# A nanobody against a Novosphingobium phage tail protein

The target is a phage tail protein from Novosphingobium, possibly a single domain of it.

Target sequence: MAFAGASGKAIYVSQNSPLPVTSNACPAIPLSGTTSANLIAGPYTPIIGRSAILTLSGDWSGMVQLSRSTDGGGTRQPITLGGAPWALFSTNCCESVWDESDAAARLYLEITLTSGTLTYRLSQ

Starting nanobody, numbered sequentially along the chain: QVQLVESGGGLVQAGGSLRLSCAASGSIPGNNSRGWYRQAPGKQRELVAAITSYDIILYADSVKGRFTLSRDNAKNTVYLQMNSLKPEDTAVYYCNVFYFNSYWGQGTQVTVSS

Predicted complex (target, then binder):
Amino acid sequence: MAFAGASGKAIYVSQNSPLPVTSNACPAIPLSGTTSANLIAGPYTPIIGRSAILTLSGDWSGMVQLSRSTDGGGTRQPITLGGAPWALFSTNCCESVWDESDAAARLYLEITLTSGTLTYRLSQ
Amino acid sequence: QVQLVESGGGLVQAGGSLRLSCAASGSIPGNNSRGWYRQAPGKQRELVAAITSYDIILYADSVKGRFTLSRDNAKNTVYLQMNSLKPEDTAVYYCNVFYFNSYWGQGTQVTVSS
Repeated sequence: MAFAGASGKAIYVSQNSPLPVTSNACPAIPLSGTTSANLIAGPYTPIIGRSAILTLSGDWSGMVQLSRSTDGGGTRQPITLGGAPWALFSTNCCESVWDESDAAARLYLEITLTSGTLTYRLSQ
Repeated sequence: QVQLVESGGGLVQAGGSLRLSCAASGSIPGNNSRGWYRQAPGKQRELVAAITSYDIILYADSVKGRFTLSRDNAKNTVYLQMNSLKPEDTAVYYCNVFYFNSYWGQGTQVTVSS
């Protein structure tokens, strides 16, 4: 019995080359913090195929937009649904906001505050 | 690097109007927000108005209905039209570009006399 290795070539299992076993479900490192100033928090590296949960709390006014980049943050796009704003918040929340399918994607919270202190957490 | 130049400040009587301009030069980072903050003596700097990188405009409650933020992308300039000015609006006004870090102008004094 043979398994494809990292390069796609077959690898025979033996005493000196045991079957590789890896855990696929490493938790994403949460993106979290507290701010009283404008902030672009990120990058967040999502786990493919799991929902990202956004929690916003505190006494604050302003806007929080979840955005997505596939070029290392140089160009970010707001998350939309049917071309309308999505994951755009002016109040506290605890919501499932995105399922990512692209390993190159990184997520950002774009925070603009008119007043107060926001606590945020993006996690999976 | 980004360089920001404010203009349009000055002395005005209560009820009057001023228009502040903020021209940006140099490379502005990608999806940025632009805005105006102000700082009165002995107070912390506060947001007056901002336009987010997705064209959402936010105003402090104290200026809603009196101040209007706008921009001219061709000139890379944002404007703050300040109407119905009050003595409480007296402050140094700073323009801002925000992209992961804040970039600030040198400030322009606005003084509203009664």

All structures and outcomes described here are computed predictions, and none has been checked at the bench.

## The three CDR loops

Asn31Arg + Ser53Ala + Tyr59Gly ranks lower than the starting design. The mutant adds a positive charge to the nanobody's CDR1 and strips a hydroxyl and an aromatic ring from CDR2. Neither molecule can be placed reliably on the target, so there are no contacts to explain the difference.

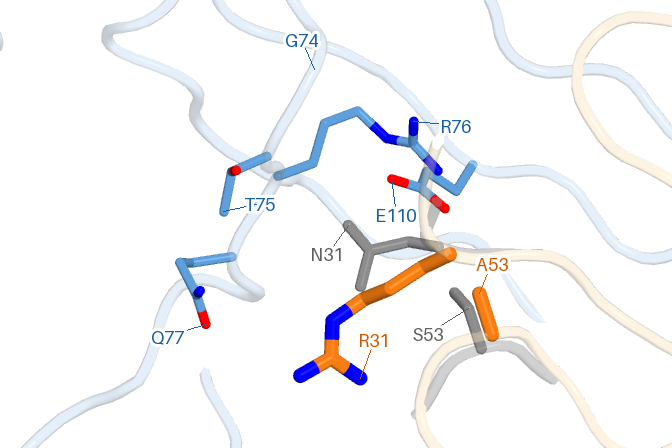
Asn31Arg and Ser53Ala near target Gly74, Arg76 and Glu110, with old side chains in gray, new ones in orange and target residues in blue. Dashes in these pictures mark polar contacts in a single prediction; the text follows the consensus of the predictions, so the two can differ.

Phe100Leu, in CDR3, is expected to hurt. It trades an aromatic ring for a smaller branched side chain, but the binding mode is uncertain both before and after, which leaves the cause open. The starting design remains the incumbent, the best so far.

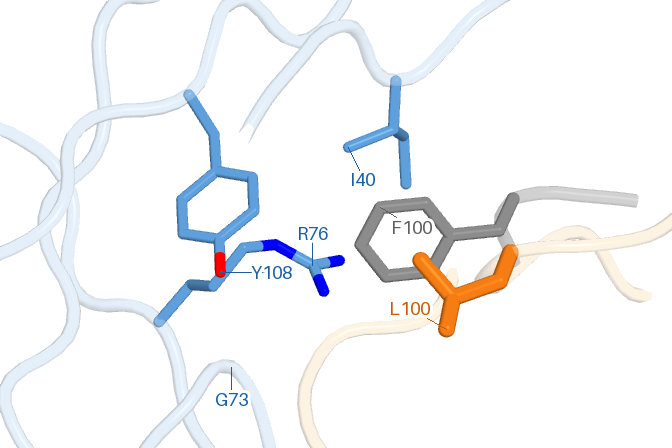
Phe100Leu with target Ile40, Gly73, Arg76 and Tyr108.

Tyr54Phe, in CDR2, ranks far higher and becomes the incumbent. With only a hydroxyl removed, the nanobody settles into a defined position, its Phe54 ring lying against target Gln65, Ser67, Arg76, Gln77, Pro78 and Glu110. Most of these are polar, but their methylene groups and the proline ring offer carbon surface to an aromatic face. I infer that a plain ring suits this site because it brings no hydroxyl that must shed water and find a partner.

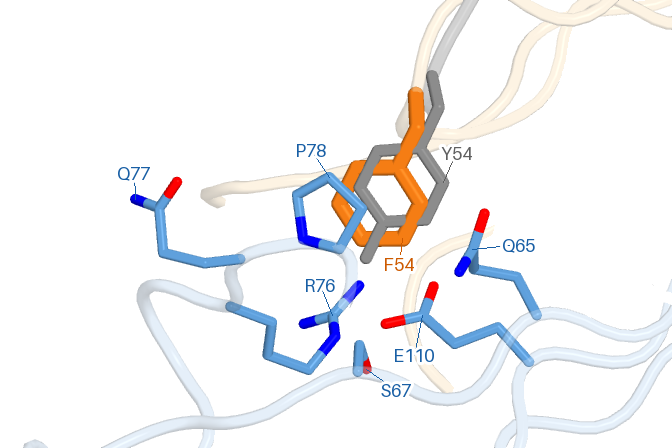
Tyr54Phe among target Gln65, Ser67, Arg76, Gln77, Pro78 and Glu110.

## Around target Ile40 and the glycine-rich loop

Ser33Ile + Phe98Leu + Phe100Leu is expected to help, and all three substitutions are carried forward. In CDR1, Ser33 had no lasting contact, whereas Ile33 reaches target Ile40, a natural hydrophobic partner. Leu98 covers target Asn38, Leu39 and Ile40 as the phenylalanine did. Leu100 only grazes target Tyr108, where Phe100 met both Tyr108 and Ile40. New hydrogen bonds also run from the nanobody's Ser53 to target Arg76 and from its Tyr99 to the backbone of target Gly73. No single substitution can take the credit, though Phe100Leu, unfavorable alone in the starting design, is evidently acceptable in this company.

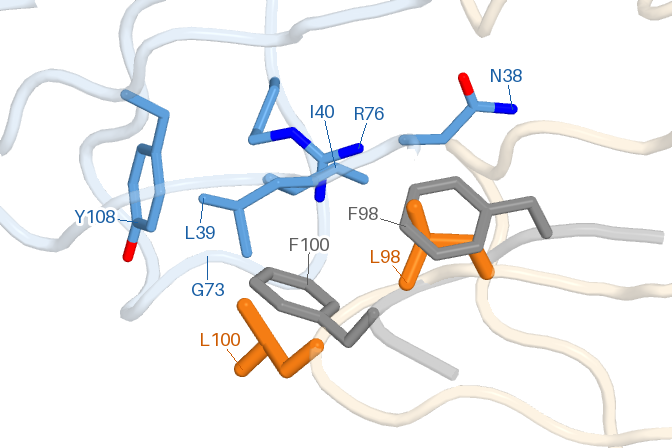
Phe98Leu and Phe100Leu with target Asn38, Leu39, Ile40 and Tyr108.

Tyr99Thr ranks higher and joins the incumbent. Tyr99 rested on target Gly73 and Gly74 and hydrogen-bonded to their backbone, while the small threonine merely brushes target Ile40. The gains appear at other nanobody residues: Asn31 makes a main-chain hydrogen bond with the main chain of target Gly74, and Leu100 settles against target Ile40 and Tyr108. The tyrosine may have been obstructing a better fit despite its own contacts.

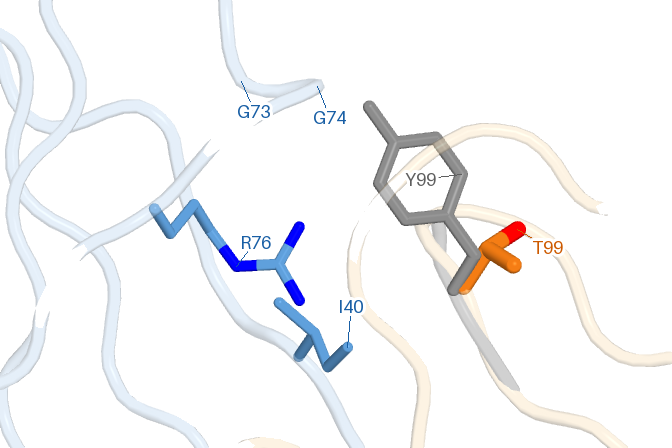
Tyr99Thr with target Ile40, Gly73, Gly74 and Arg76.

Ile33Leu + Phe54Tyr + Leu98Ile ranks below the incumbent. Residue 33 moves from target Ile40 to Asn38, while Ile98 keeps the leucine's partners. Tyr54 hydrogen-bonds to target Ser67 and still meets Gln65, Pro78 and Glu110, but gives up Arg76 and Gln77, and the nanobody's Ile56 leaves target Leu88. A tyrosine can therefore be accommodated here, apparently with poorer packing, although the cost cannot be divided among the substitutions.

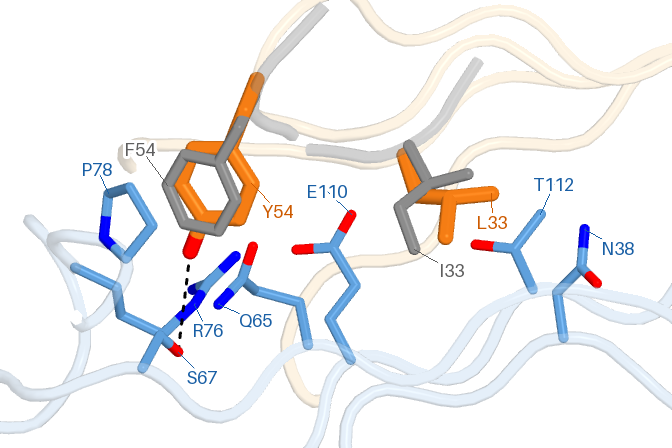
Phe54Tyr and Ile33Leu with target Asn38, Gln65, Ser67, Arg76, Pro78 and Glu110.

Asn31Tyr is expected to hurt badly. Asn31 bonded through its main chain to target Gly74 and Arg76, and through its amide to the Arg76 backbone. Tyr31 retains the main-chain bond to Arg76 and spreads over Arg76, Gln77 and Pro78, but the other bonds go. In CDR2, Ser53 loses its bond to Arg76, and Phe54 slips off target Ser67 and Arg76 toward Pro85. The ring seems to intrude on surface that Phe54 uses.

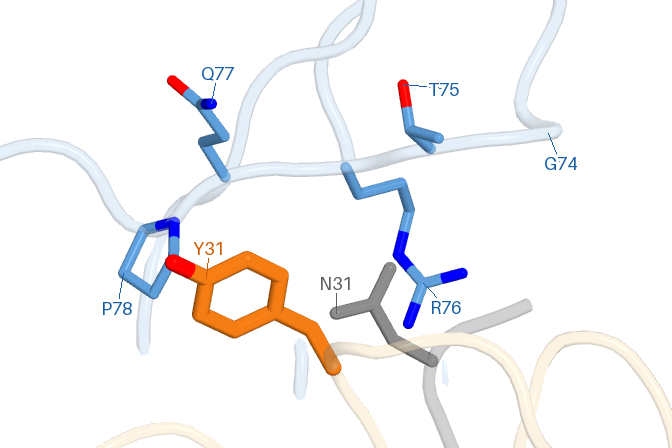
Asn31Tyr along target Gly74, Thr75, Arg76, Gln77 and Pro78.

With Leu100Glu, the design ranks lower. The leucine lay against target Ile40 and Tyr108, whereas the glutamate finds no stable partner, as one might expect of a carboxylate beside a hydrophobic patch. The nanobody's Ile33 shifts from Ile40 to target Glu110, and Ser53 gains a main-chain bond to that glutamate, but Asn31 loses its main-chain bonds to target Gly74 and Arg76.

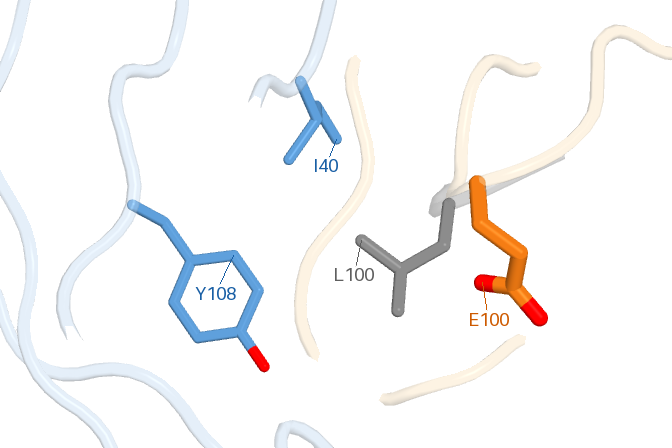
Leu100Glu beside target Ile40 and Tyr108.

## CDR2 and the target's strands

Ser53Asn ranks far lower. The serine hydrogen-bonds to both Arg76 and Glu110 of the target, which suits a hydroxyl able to donate and accept. Asparagine bonds only to the Arg76 backbone, and neighboring Phe54 loses its contact with that arginine. The longer amide probably cannot reproduce the serine's geometry.

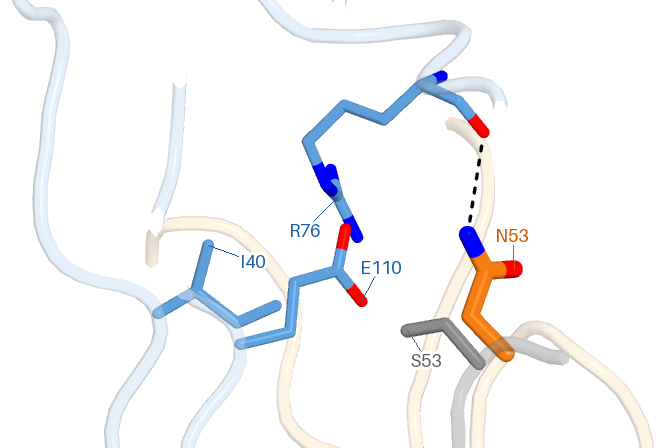
Ser53Asn with target Ile40, Arg76 and Glu110.

Phe54Tyr + Leu98Phe + Leu100Phe is expected to hurt a great deal. The Phe54 site and the leucine contacts around target Ile40 give way to a complex with no dependable placement. All three substitutions restore starting residues, so Ile33 and Thr99 by themselves appear insufficient to define the interface.

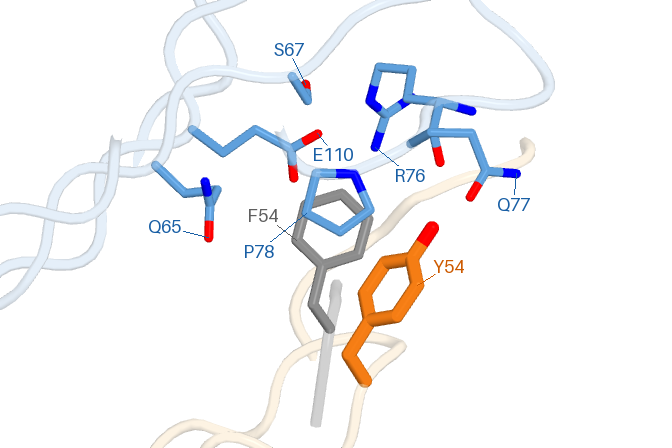
Phe54Tyr, laid onto the earlier design's pose, with target Gln65, Ser67, Arg76, Gln77, Pro78 and Glu110.

Thr52Tyr + Phe54Leu + Leu58Ile ranks well below the incumbent. Before the change, Thr52 sat against target Thr112, Leu58 covered target Gly62, Met63 and Thr112, and Phe54 filled its site by Pro78. Afterward the nanobody's position is unresolved. Added bulk at 52, the missing ring at 54 and altered branching at 58 could each contribute.

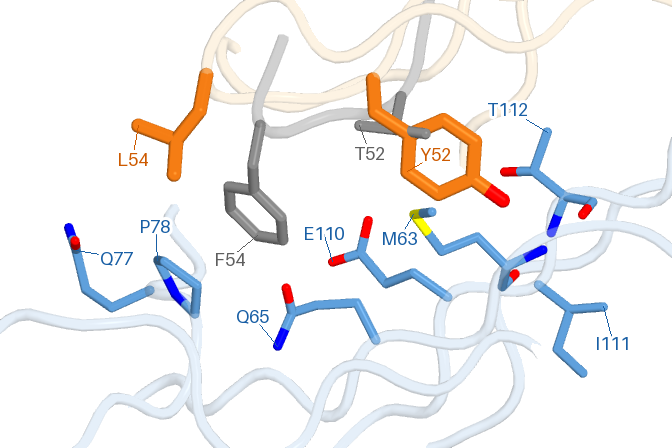
Phe54Leu and Thr52Tyr, laid onto the earlier design's pose, with target Met63, Gln65, Pro78, Glu110 and Thr112.

Tyr59Asp leaves the ranking essentially unchanged, and the incumbent keeps its tyrosine. Either side chain only skims target Thr114. That an acid can replace an aromatic ring with so little effect suggests this position lies outside the working interface.

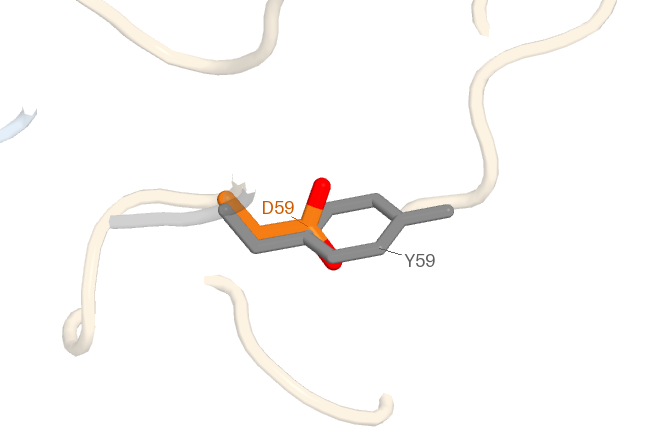
Tyr59Asp, with no target residue close enough to be drawn.

Phe54His drops the design far down the ranking. Of the phenylalanine's partners, histidine keeps only target Pro78. The nanobody's Asn31 also loses its main-chain bond to target Gly74, Ile33 leaves target Ile40, and Ser53 releases target Arg76. Aromaticity alone seems inadequate: the smaller, more polar imidazole fails to hold the site, and the other contacts may depend on that hold.

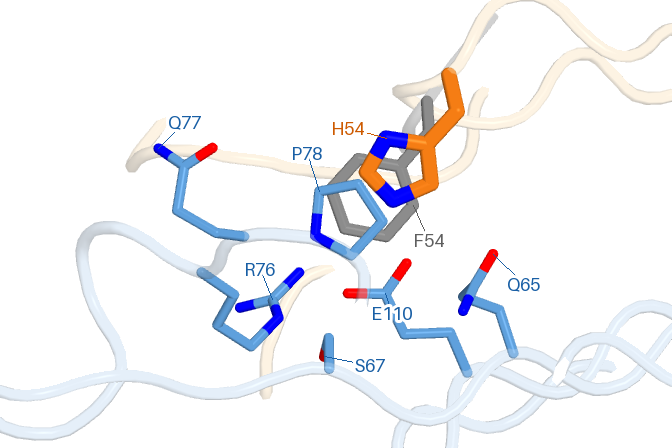
Phe54His among target Gln65, Ser67, Arg76, Gln77, Pro78 and Glu110.

## CDR1 and CDR3 at the Ile40 patch

Gly30Tyr + Ile33Met + Leu98Tyr ranks much lower. Locally, little changes. Residue 30 still has only a glancing contact with target Gly74, Met33 meets target Ile40 as the isoleucine did, and Tyr98 keeps target Asn38, Leu39 and Ile40. The nanobody's Asn31 does lose its main-chain bond to Gly74, perhaps because replacing the adjacent glycine restricts the loop, but the contacts hardly account for so large a drop.

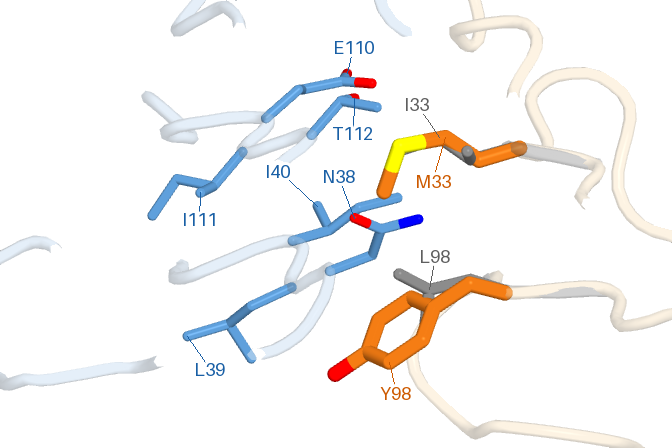
Ile33Met and Leu98Tyr with target Asn38, Leu39, Ile40, Glu110 and Thr112.

Leu100Trp is expected to hurt. The indole keeps the leucine's contacts with target Ile40 and Tyr108 and extends to Gly73 and Arg76. Meanwhile, the nanobody's Ile33 comes off Ile40, and the bonds from Asn31 to target Gly74 and from Ser53 to Arg76 disappear. The extra surface seems to come at the neighbors' expense, much as it may have with Tyr99.

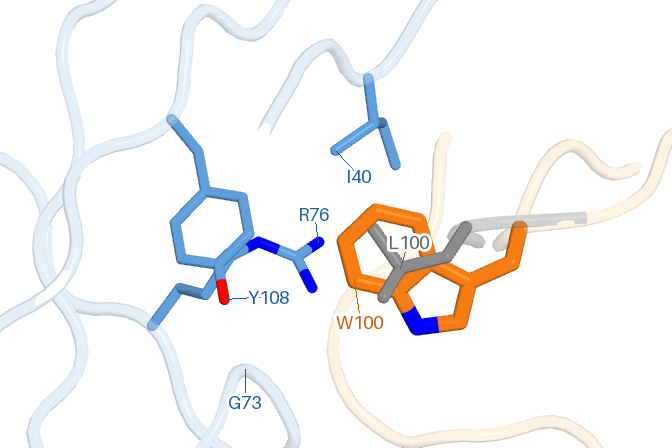
Leu100Trp with target Ile40, Gly73, Arg76 and Tyr108.

Leu98Tyr on its own ranks far lower. Leucine covered target Asn38, Leu39 and Ile40, whereas tyrosine touches only Asn38 and hydrogen-bonds to its backbone. This substitution could suffice to explain the drop in the triple mutant that contained it. Since Tyr98 kept the hydrophobic partners there, their loss cannot be the whole explanation, and a long, polar-tipped ring may simply fit this spot poorly.

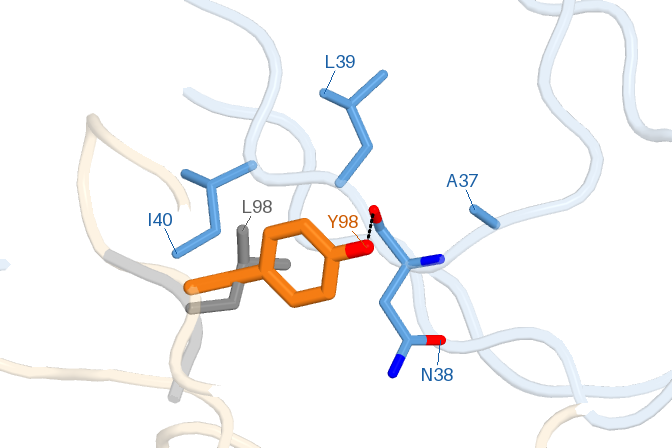
Leu98Tyr along target Ala37, Asn38, Leu39 and Ile40.

## CDR2 between target Pro78 and Met63

Gly30Ser + Phe54Val + Ile56Phe is expected to hurt severely. Ser30 brushes target Thr75 as well as Gly74, and Phe56 keeps the isoleucine's contacts with target Met63 and Leu88. Val54 reaches only target Pro78, and the same Asn31, Ile33 and Ser53 contacts are lost as with histidine. That resemblance makes the short valine the likeliest cause, although it is not tried alone.

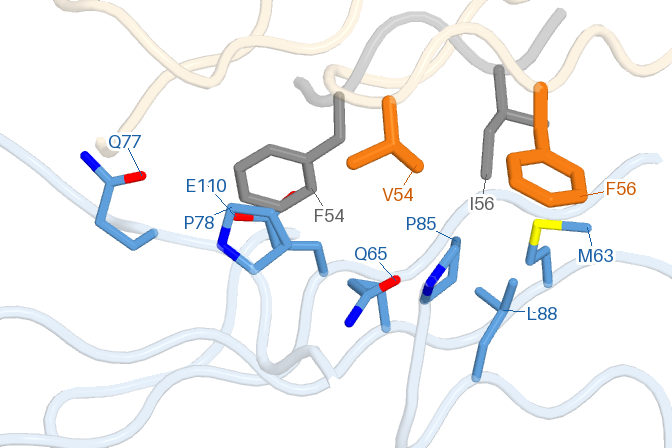
Phe54Val and Ile56Phe with target Met63, Gln65, Pro78, Leu88 and Glu110.

For Phe54Glu, the ranking is far lower. The ring's broad contact again shrinks to target Pro78, and no salt bridge forms with target Arg76. The nanobody's Ser53 loses its bonds to both Arg76 and Glu110, and Ile33 leaves target Ile40. A carboxylate lacks the ring's nonpolar face and may also be repelled by Glu110.

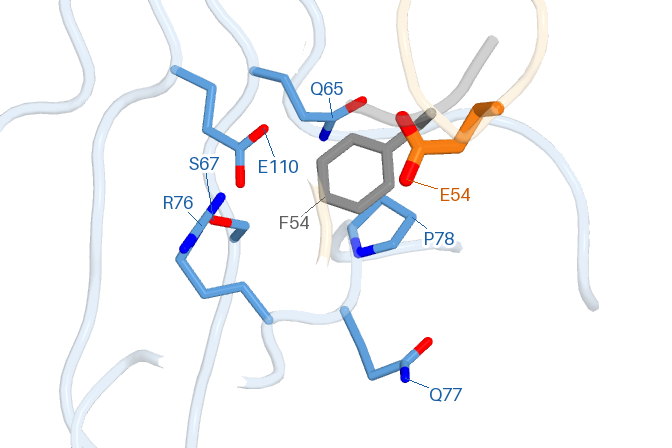
Phe54Glu among target Gln65, Ser67, Arg76, Gln77, Pro78 and Glu110.

Thr52Asn ranks far below the incumbent. Threonine sat against target Thr112, while asparagine contacts target Met63 instead, and the adjacent Ser53 loses its bond to target Arg76. The compact, branched threonine may help position this stretch of CDR2 in a way that the amide cannot.

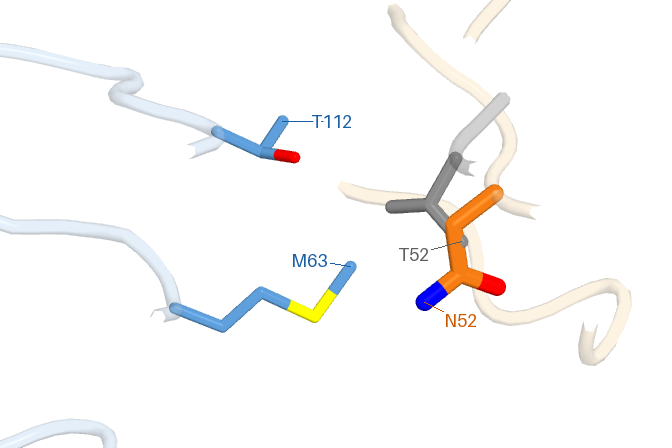
Thr52Asn with target Met63 and Thr112.

## The assembled interface

The best design overall carries Ser33Ile + Tyr54Phe + Phe98Leu + Tyr99Thr + Phe100Leu. It ranks far above the starting nanobody, and its interface is predicted with confidence.

Final sequence: QVQLVESGGGLVQAGGSLRLSCAASGSIPGNNIRGWYRQAPGKQRELVAAITSFDIILYADSVKGRFTLSRDNAKNTVYLQMNSLKPEDTAVYYCNVLTLNSYWGQGTQVTVSS

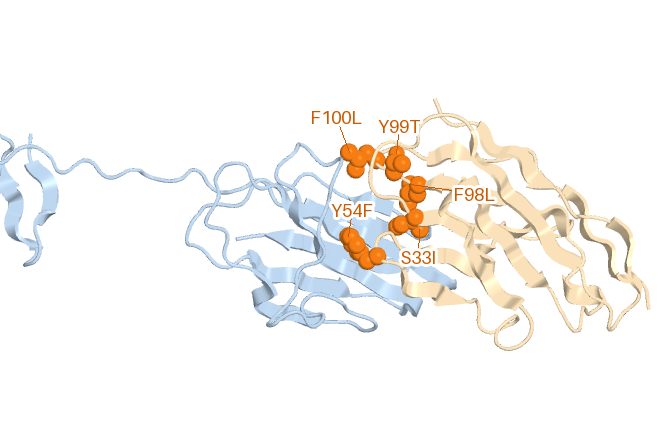
The whole final complex, with the target in pale blue, the nanobody in pale orange and the side chains that differ from the start as orange spheres.

The predictions favor an interface built around phenylalanine at nanobody position 54, against the target surface formed by Gln65, Ser67, Arg76, Gln77, Pro78 and Glu110. Every design with another residue there fares worse. Nearby, they favor small polar side chains: Asn31 for the backbone of the target's Gly74 to Arg76 loop, Ser53 to bridge target Arg76 and Glu110, and Thr52 against target Thr112.

Around target Ile40, the preferred set is aliphatic, with nanobody Ile33, Leu98 and Leu100, and a small threonine at 99. Nanobody Ile56 and Leu58 add hydrophobic contact around target Met63, while framework Tyr37 hydrogen-bonds to target Asn38 and framework Leu47 rests on target Thr114, though none of these four is varied alone. Position 59 appears permissive.

The predictions argue against acids at nanobody positions 54 and 100, asparagine at 52 or 53, tyrosine at 31, 98 or 99, and tryptophan at 100. In these models, a larger side chain's new contacts are a poor bargain when they displace those of its neighbors.